# Fitting a minibinder to the sheet edge of PurS

How does a small protein grip a surface that is part bare backbone and part grease? The target is PurS, a subunit of phosphoribosylformylglycinamidine synthase from the Terrabacteria group. Its site offers the edge of a β-sheet, with hydrogen-bonding groups in need of partners, beside a patch of hydrophobic side chains. All structures and binding outcomes described here are computed predictions, not measurements.

Target sequence: MIKVNVYVTLKKEILDTQGLVIKNAIPQIGFNNVENVRFGKFIQLEIEQRSKSEEDIKKEIEYLCDRLLSNPIIEDFKYEIL

Starting binder sequence: GEEEKMYEIIIYAKNYFLIVPFRTSKANLREAAFFIMELLKKLGFLDGVSEEELEEVYDSLEKQIEEYEKEQ

Predicted structure:
Amino acid sequence: MIKVNVYVTLKKEILDTQGLVIKNAIPQIGFNNVENVRFGKFIQLEIEQRSKSEEDIKKEIEYLCDRLLSNPIIEDFKYEIL
Amino acid sequence: GEEEKMYEIIIYAKNYFLIVPFRTSKANLREAAFFIMELLKKLGFLDGVSEEELEEVYDSLEKQIEEYEKEQ
Repeated sequence: MIKVNVYVTLKKEILDTQGLVIKNAIPQIGFNNVENVRFGKFIQLEIEQRSKSEEDIKKEIEYLCDRLLSNPIIEDFKYEIL
Repeated sequence: GEEEKMYEIIIYAKNYFLIVPFRTSKANLREAAFFIMELLKKLGFLDGVSEEELEEVYDSLEKQIEEYEKEQ
């Protein structure tokens, strides 16, 4: 089993409503030093390699990120193989 | 010096992460980062996180702070 961490965030141009809620809540408690909070999806995968090459595994992960785990019109992704 | 600058911490939880930019001096970085973490807990953003997962969140935060503290 190969473990993969995937990080999905909204593109900078898109309003991050979850981040905005958090940013607006912190000053109400009296802490004013926090700027633009960003919220992201954190997805952990386990993938069976079987007889696949390292390159084929990376292509499969990138396909999943691009087609299933994110919407590339409004989101960016990063991944890391553990 | 004691000049404030922008730092960024990333809080990794089970199903999400937060990127939290904030201003503080380098001398106050550790205190400010942990204060932010405690505020997030009080606001309920970590209510779905188990004790084991919470320990990982704090370990990740500690590593991020240590990296900033090593920069000169």

The 72-residue binder lays its second strand along the target's edge, from Asn33 to Phe42. Its first strand reaches target Tyr7 and Glu35, and its first helix covers the patch around target Ile26, Ile29 and Phe31. Each step alters the template, meaning the best design so far, and is judged against it.

## Step 1: alanine 32 to aspartate

Problem: What happens when alanine 32, in the binder's first helix, becomes an acidic aspartate?

Solution: The design is predicted to bind more tightly and becomes the template. Alanine makes no lasting contact, whereas the longer aspartate reaches target Phe31. Binder Leu18 also settles against target Val37, so added packing may explain the gain.

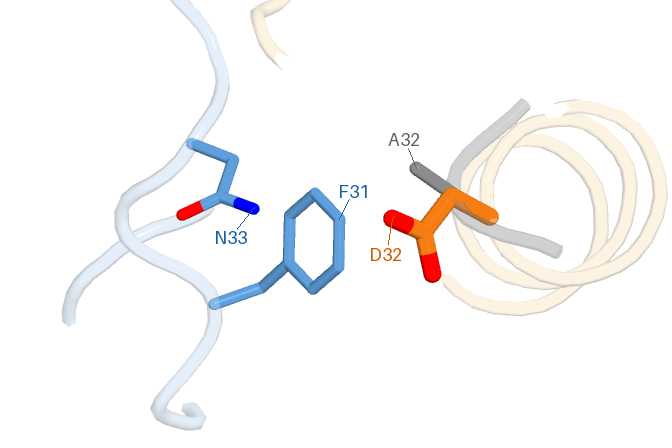
Binder alanine 32 (gray) to aspartate (orange), with target Phe31 and Asn33 in blue. In every panel, a dashed line is a polar contact in that particular model; the text goes by what most predictions agree on, which may be fewer bonds.

## Step 2: asparagine 15 to glycine

Problem: Can glycine replace asparagine 15 in the loop between the binder's first two strands?

Solution: The change is predicted to be very harmful, and the template stands. Asn15 forms a backbone hydrogen bond with target Phe42, but the variant cannot be placed reliably on the target. Glycine may loosen the loop more than this particular template can bear.

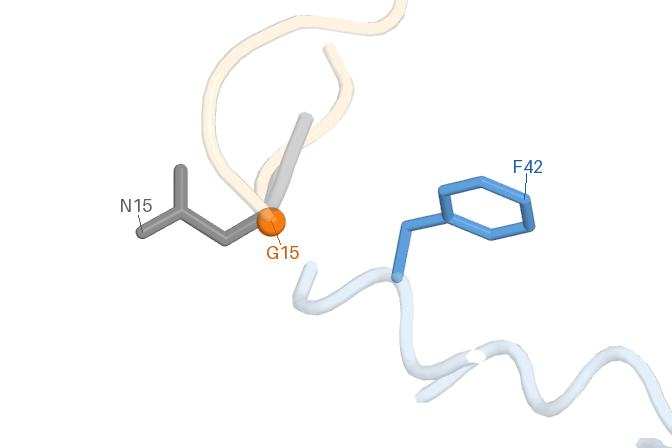
Binder asparagine 15 to glycine, beside target Phe42.

## Step 3: phenylalanine 22 to arginine

Problem: How does the binder's second strand take an arginine in place of phenylalanine 22?

Solution: The variant scores far below the template and is dropped. Phe22 rests against target Val34, while with arginine no dependable binding arrangement emerges. A likely cause is the cost of pushing a charge against a hydrophobic surface.

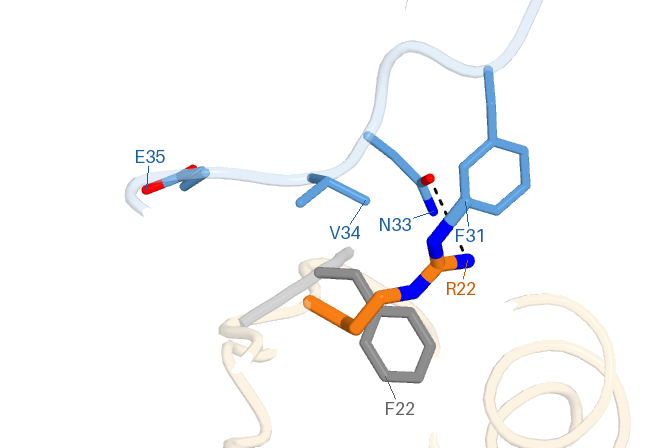
Binder phenylalanine 22 to arginine, near target Phe31, Asn33, Val34 and Glu35.

## Step 4: phenylalanine 17 to valine

Problem: What follows when phenylalanine 17, on the same strand, shrinks to valine?

Solution: The change is predicted to be beneficial and joins the template. Valine gives up the ring's contacts with target Thr9 and Phe42 but keeps Tyr7, Gly40 and Lys41, including the backbone bond to Gly40. Binder Ile10 now meets target Tyr7, binder Ile19 meets target Thr9, and binder Glu8 forms a salt bridge with target Lys78. Valine suits β-strands, and its compactness plausibly lets these neighbours approach.

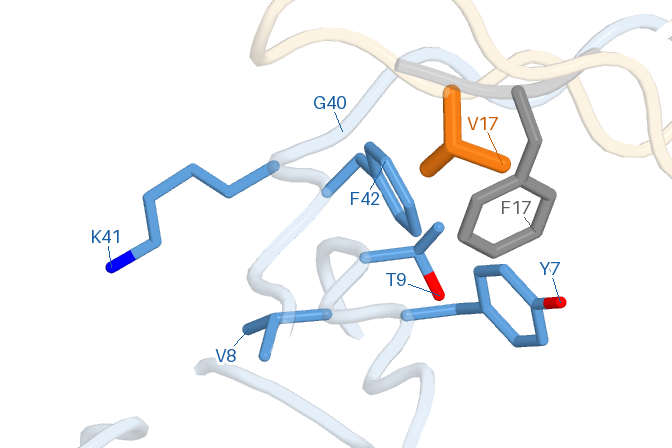
Binder phenylalanine 17 to valine, among target Tyr7, Thr9, Gly40, Lys41 and Phe42.

## Step 5: phenylalanine 35 to lysine

Problem: What does lysine do in place of phenylalanine 35 on the binder's first helix?

Solution: This design is predicted to bind more weakly, so Phe35 stays. Both residues touch target Phe31, but a flexible, charged chain is probably a poorer partner for that ring. Binder Phe45 gains target Phe39, while binder Pro21 loses its backbone bond to target Asn36 and binder Leu43 leaves target Ile29.

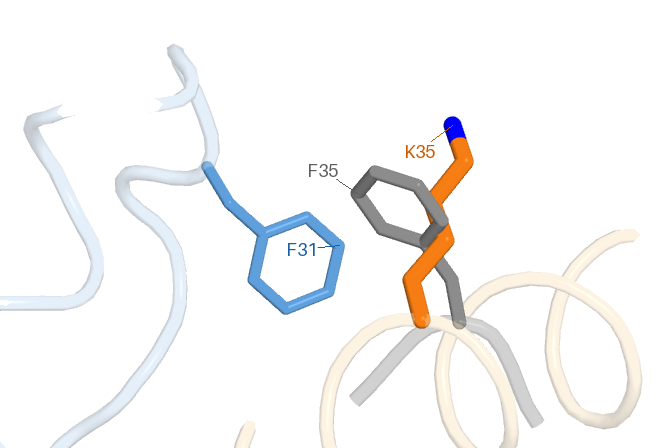
Binder phenylalanine 35 to lysine, beside target Phe31.

## Step 6: isoleucine 19 to proline

Problem: How does the design fare with proline replacing isoleucine 19, midway along the second strand?

Solution: Proline is predicted to be severely deleterious and is discarded. Ile19 contacts target Thr9 and Arg38 and hydrogen bonds to the Arg38 backbone, whereas the variant has no trustworthy placement. Proline lacks an amide hydrogen and constrains the backbone, which probably disrupts strand pairing here.

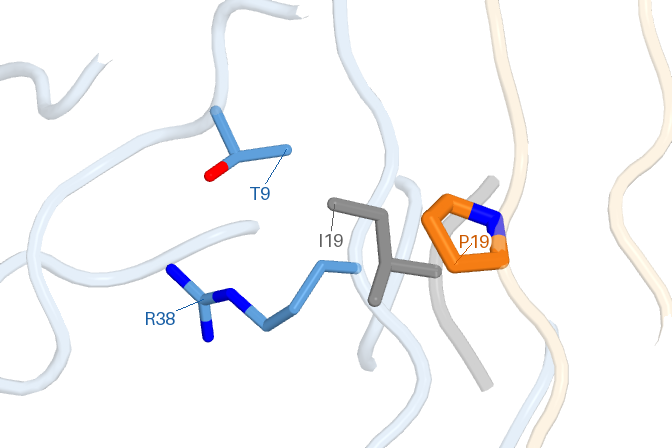
Binder isoleucine 19 to proline, near target Thr9 and Arg38.

## Step 7: valine 17 to leucine

Problem: What difference does one extra carbon make when binder valine 17 becomes leucine?

Solution: The design is predicted to bind much more weakly, and Val17 remains. Leucine keeps valine's contacts and adds target Phe42, but binder Glu8, Ile10 and Phe45 lose target Lys78, Tyr7 and Ile22, respectively. Like phenylalanine, it may hold its neighbours away, and neither has valine's strand-favoring branch at the β-carbon.

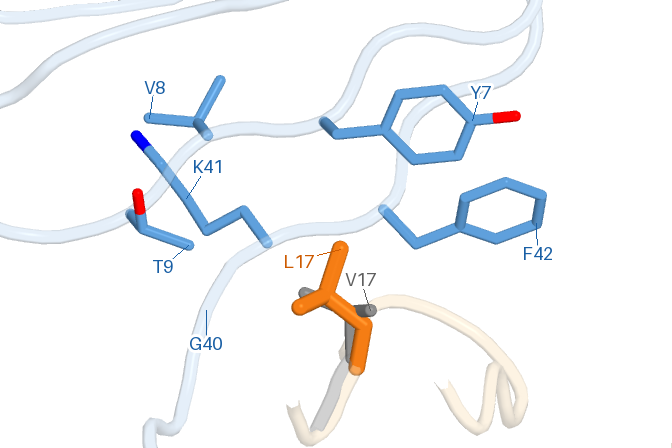
Binder valine 17 to leucine, among target Tyr7, Gly40, Lys41 and Phe42.

## Step 8: methionine 37 to tyrosine

Problem: What comes of changing methionine 37 to tyrosine in the binder's first helix?

Solution: The change is predicted to be neutral and is not kept. Neither side chain makes sustained contact with the target, which may explain the indifference. Binder Val17 and Phe45 lose touch with target Lys41 and Ile22 at no evident cost.

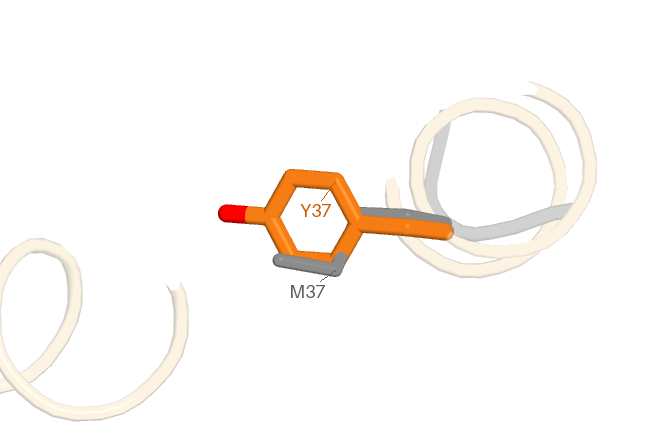
Binder methionine 37 to tyrosine, with no target residue near enough to draw.

## Step 9: isoleucine 10 to proline and phenylalanine 35 to glutamine

Problem: What if binder isoleucine 10, in the first strand, becomes proline while helical phenylalanine 35 becomes glutamine?

Solution: The pair scores below the template and is dropped. Position 10 still touches target Tyr7 and position 35 target Phe31, and binder Asp32 gains a hydrogen bond to target Asn33. However, binder Val20 loses target Val37, and binder Pro21 loses its packing against target Glu35 and its backbone bond to Asn36. A distorted strand or a more polar helix face could be responsible.

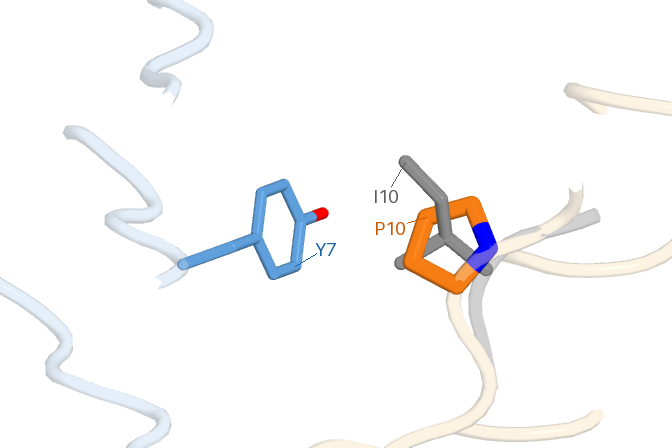
Binder isoleucine 10 to proline, beside target Tyr7.

## Step 10: arginine 23 to leucine

Problem: Can uncharged leucine stand in for arginine 23 on the binder's second strand?

Solution: Leucine is predicted to be harmful, so arginine stays. The backbone hydrogen bonds to target Asn33 survive, but the salt bridge to target Glu35 disappears. This suggests that positive charge is useful here.

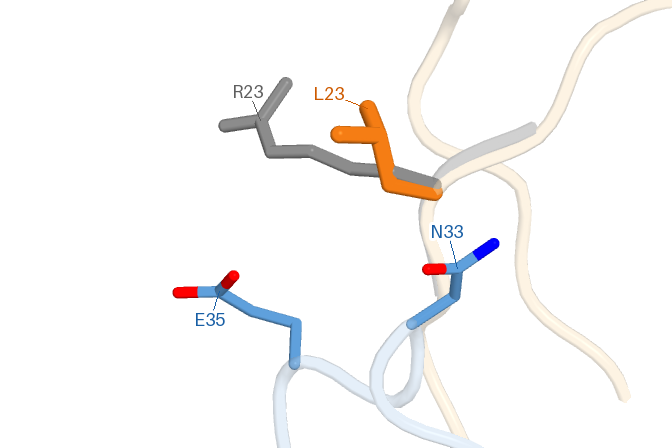
Binder arginine 23 to leucine, near target Asn33 and Glu35.

## Step 11: tyrosine 16 to glutamate

Problem: What happens when tyrosine 16, at the start of that strand, becomes glutamate?

Solution: The change is predicted to be harmless but brings no gain, leaving the template as it is. Glutamate lies against target Phe39 just as tyrosine does, so the binder's ring seems dispensable. Binder Pro21 loses its backbone bond to target Asn36, and binder Phe45 leaves target Ile22, without apparent penalty.

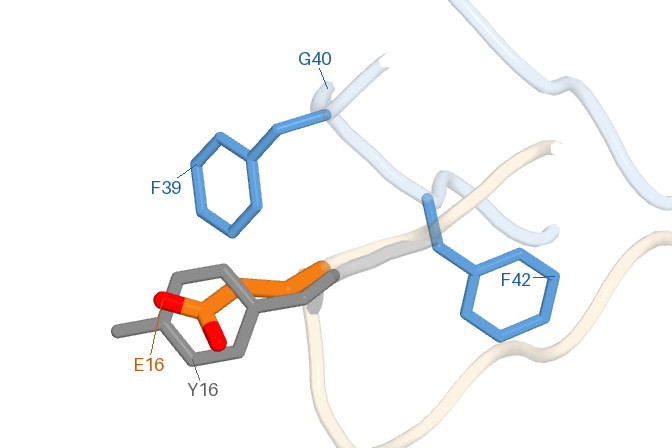
Binder tyrosine 16 to glutamate, near target Phe39, Gly40 and Phe42.

## Step 12: glutamate 8 to aspartate and aspartate 32 to histidine

Problem: How does the binder respond when glutamate 8 in its first strand becomes aspartate and helical aspartate 32 becomes histidine?

Solution: It is predicted to bind more weakly, and neither change is kept. Glu8 here forms salt bridges with target Arg38 and Lys78, but the shorter Asp8 reaches only Lys78. His32 maintains contact with target Phe31. Binder Pro21 loses its bond to target Asn36, and binder Leu43 leaves target Ile29. Shorter reach may matter, although the two effects cannot be separated.

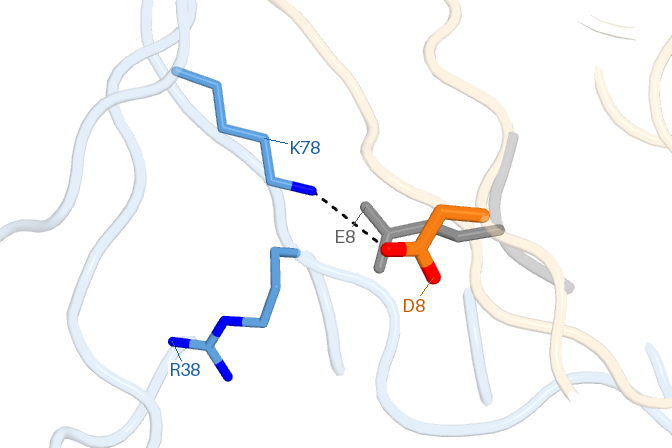
Binder glutamate 8 to aspartate, near target Arg38 and Lys78.

## Step 13: leucine 39 to isoleucine

Problem: What does moving a methyl branch do, as leucine 39 in the binder's first helix becomes isoleucine?

Solution: The variant scores above the template and replaces it. Leucine touches target Ile29 and Phe31 in the outgoing template, and isoleucine also reaches Ile26. Its shape seems to fit this hydrophobic patch better, even though binder Phase45 loses target Ile22.

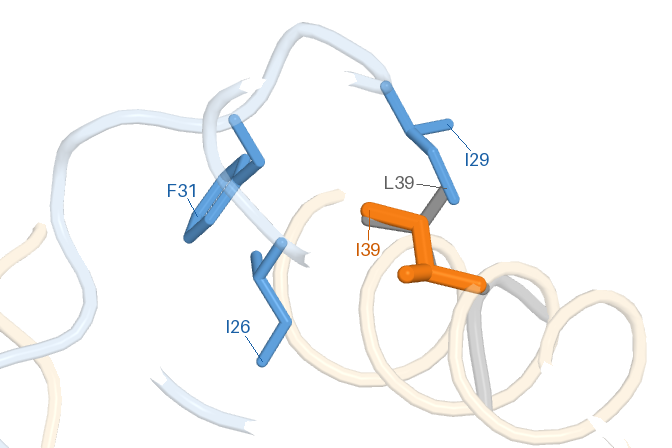
Binder leucine 39 to isoleucine, among target Ile26, Ile29 and Phe31.

## Step 14: asparagine 15 to glycine

Problem: With Val17 and Ile39 now in the binder, what does changing loop asparagine 15 to glycine do?

Solution: This time it is predicted to be neutral, and Asn15 stays. Glycine preserves the backbone bond to target Phe42, and binder Lys42 gains contact with target Ile29. Perhaps the improved interface now tolerates a flexible loop. The contrast with step 2 shows that an outcome depends on the surrounding design.

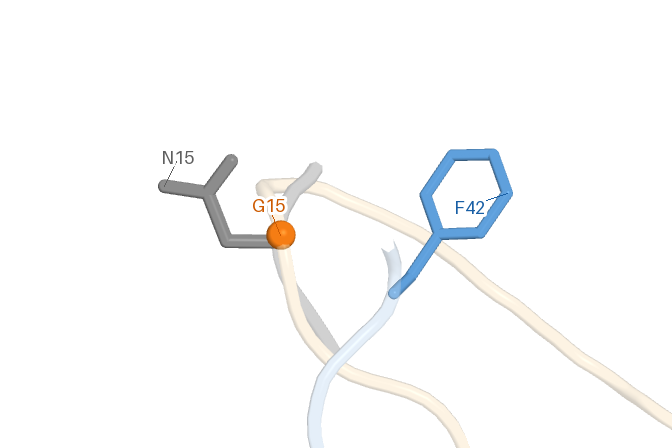
Binder asparagine 15 to glycine, next to target Phe42.

## Step 15: aspartate 32 to methionine and isoleucine 39 to valine

Problem: What if the binder's first helix takes both aspartate 32 to methionine and isoleucine 39 to valine?

Solution: Together they are predicted to be strongly deleterious and are discarded. Met32 still touches target Phe31, while Val39 keeps target Ile26 and Ile29 but loses Phe31. Binder Leu18 leaves target Val37, and binder Pro21 loses its bond to target Asn36. Valine may underfill the patch, but methionine could equally be at fault.

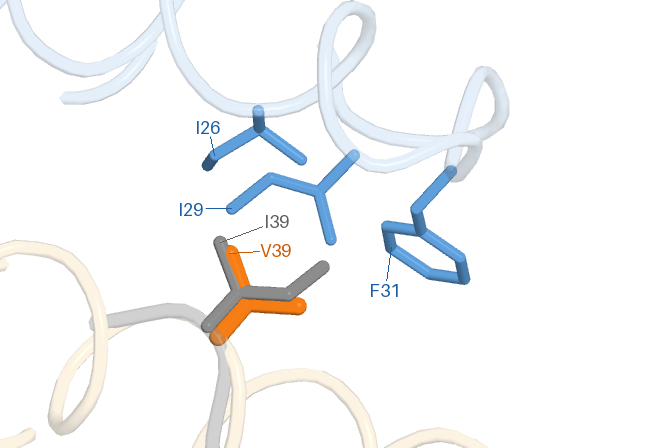
Binder isoleucine 39 to valine, among target Ile26, Ile29 and Phe31.

## Step 16: arginine 23 to glutamate

Problem: What follows from reversing a charge on the second strand, changing arginine 23 to glutamate?

Solution: The design scores below the template, which keeps Arg23. Backbone bonds to target Asn33 persist, but Glu23 sits near the like-charged target Glu35. Binder Phe22 gains target Phe31, while binder Leu18 loses target Val37 and binder Pro21 its bond to target Asn36. Arginine shows no salt bridge in this template, so repulsion is the likelier explanation.

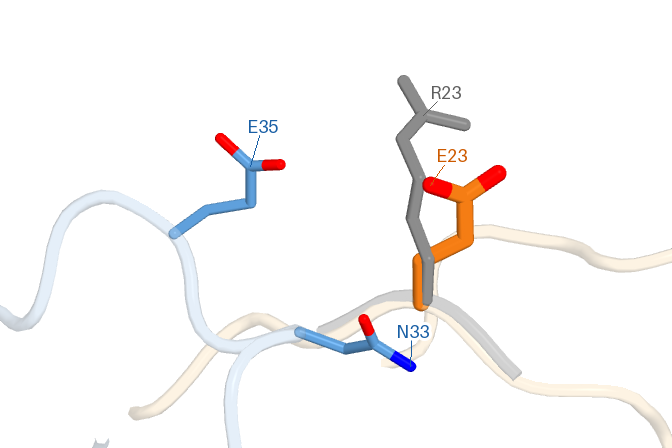
Binder arginine 23 to glutamate, near target Asn33 and Glu35.

## Step 17: tyrosine 16 to glutamate and proline 21 to threonine

Problem: How does the second strand fare with tyrosine 16 changed to glutamate and proline 21 to threonine?

Solution: The design is predicted to bind more tightly, and both changes enter the template. Glu16 retains target Phe39. Thr21 keeps the backbone bonds to target Glu35 and Asn36 but packs against only Glu35. Binder Phe22, Phe35 and Lys42 gain target Phe31, Gly30 and Ile29, respectively, while binder Leu18, Ile36 and Ile39 lose target Val37, Val34 and Phe31.

Glu16 alone is neutral in step 11, which hints at a role for strand-friendly threonine. That step uses a different template, however, so the credit stays with the pair.

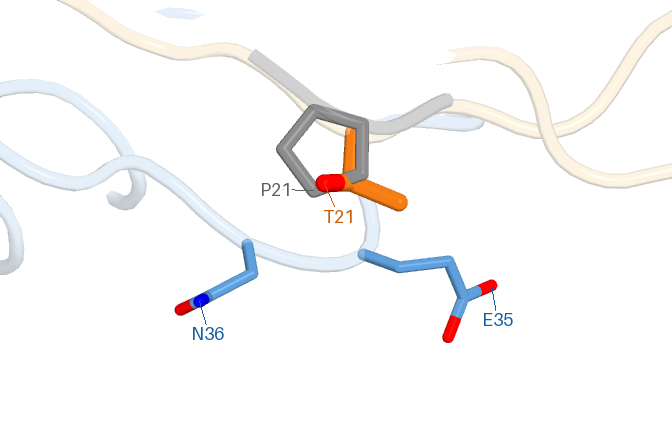
Binder proline 21 to threonine, beside target Glu35 and Asn36.

## Step 18: tyrosine 12 to valine

Problem: What happens when tyrosine 12, in the binder's first strand, shrinks to valine?

Solution: The change is predicted to be harmful, and Tyr12 remains. Both side chains touch target Tyr7 and Phe42, so the contacts do not explain the result. The larger ring may simply cover these aromatic partners better.

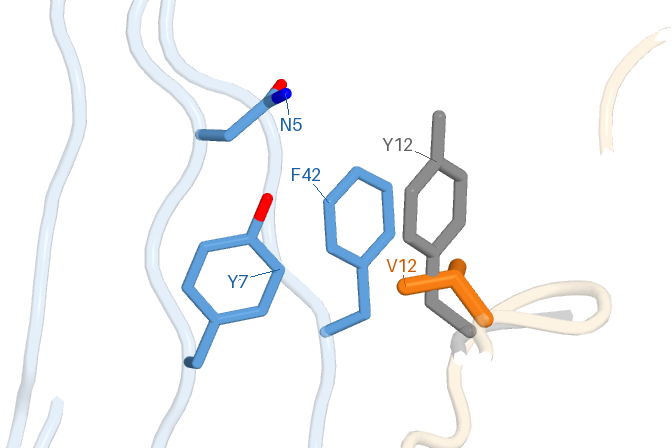
Binder tyrosine 12 to valine, near target Asn5, Tyr7 and Phe42.

## What this target wants

The best design comes from step 17. It carries Glu16, Val17, Thr21, Asp32 and Ile39, scores far above the starting binder, and has a confidently predicted interface.

Final binder sequence: GEEEKMYEIIIYAKNEVLIVTFRTSKANLREDAFFIMEILKKLGFLDGVSEEELEEVYDSLEKQIEEYEKEQ

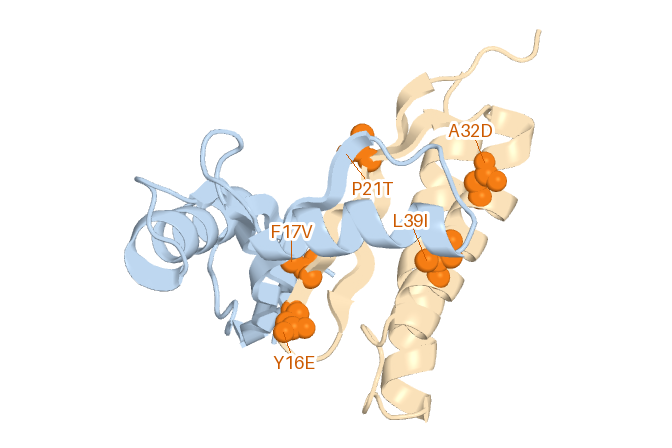
The whole final complex, with the target pale blue, the binder pale orange and side chains that differ from the start as orange spheres.

The predictions favor a binder strand paired with the target's edge through the backbone at binder positions 15, 17, 19, 21 and 23. Along it they prefer compact valine at 17, hydrophobic phenylalanine at 22, threonine at 21 together with glutamate at 16, and a positive side chain at 23 near target Glu35. On the neighbouring strand, the favored design has an aromatic residue at 12 against target Tyr7 and Phe42, and a glutamate at 8 reaching target Lys78. Over the patch formed by target Ile26, Ile29 and Phe31, the binder helix does best with aspartate at 32, phenylalanine at 35 and isoleucine at 39.

The predictions disfavor proline at binder position 19, leucine or phenylalanine at 17, valine at 12, positive charge at 22 or 35, and leucine or glutamate at 23. Glycine at 15 is a risk, with no predicted gain in one template and a large predicted loss in another.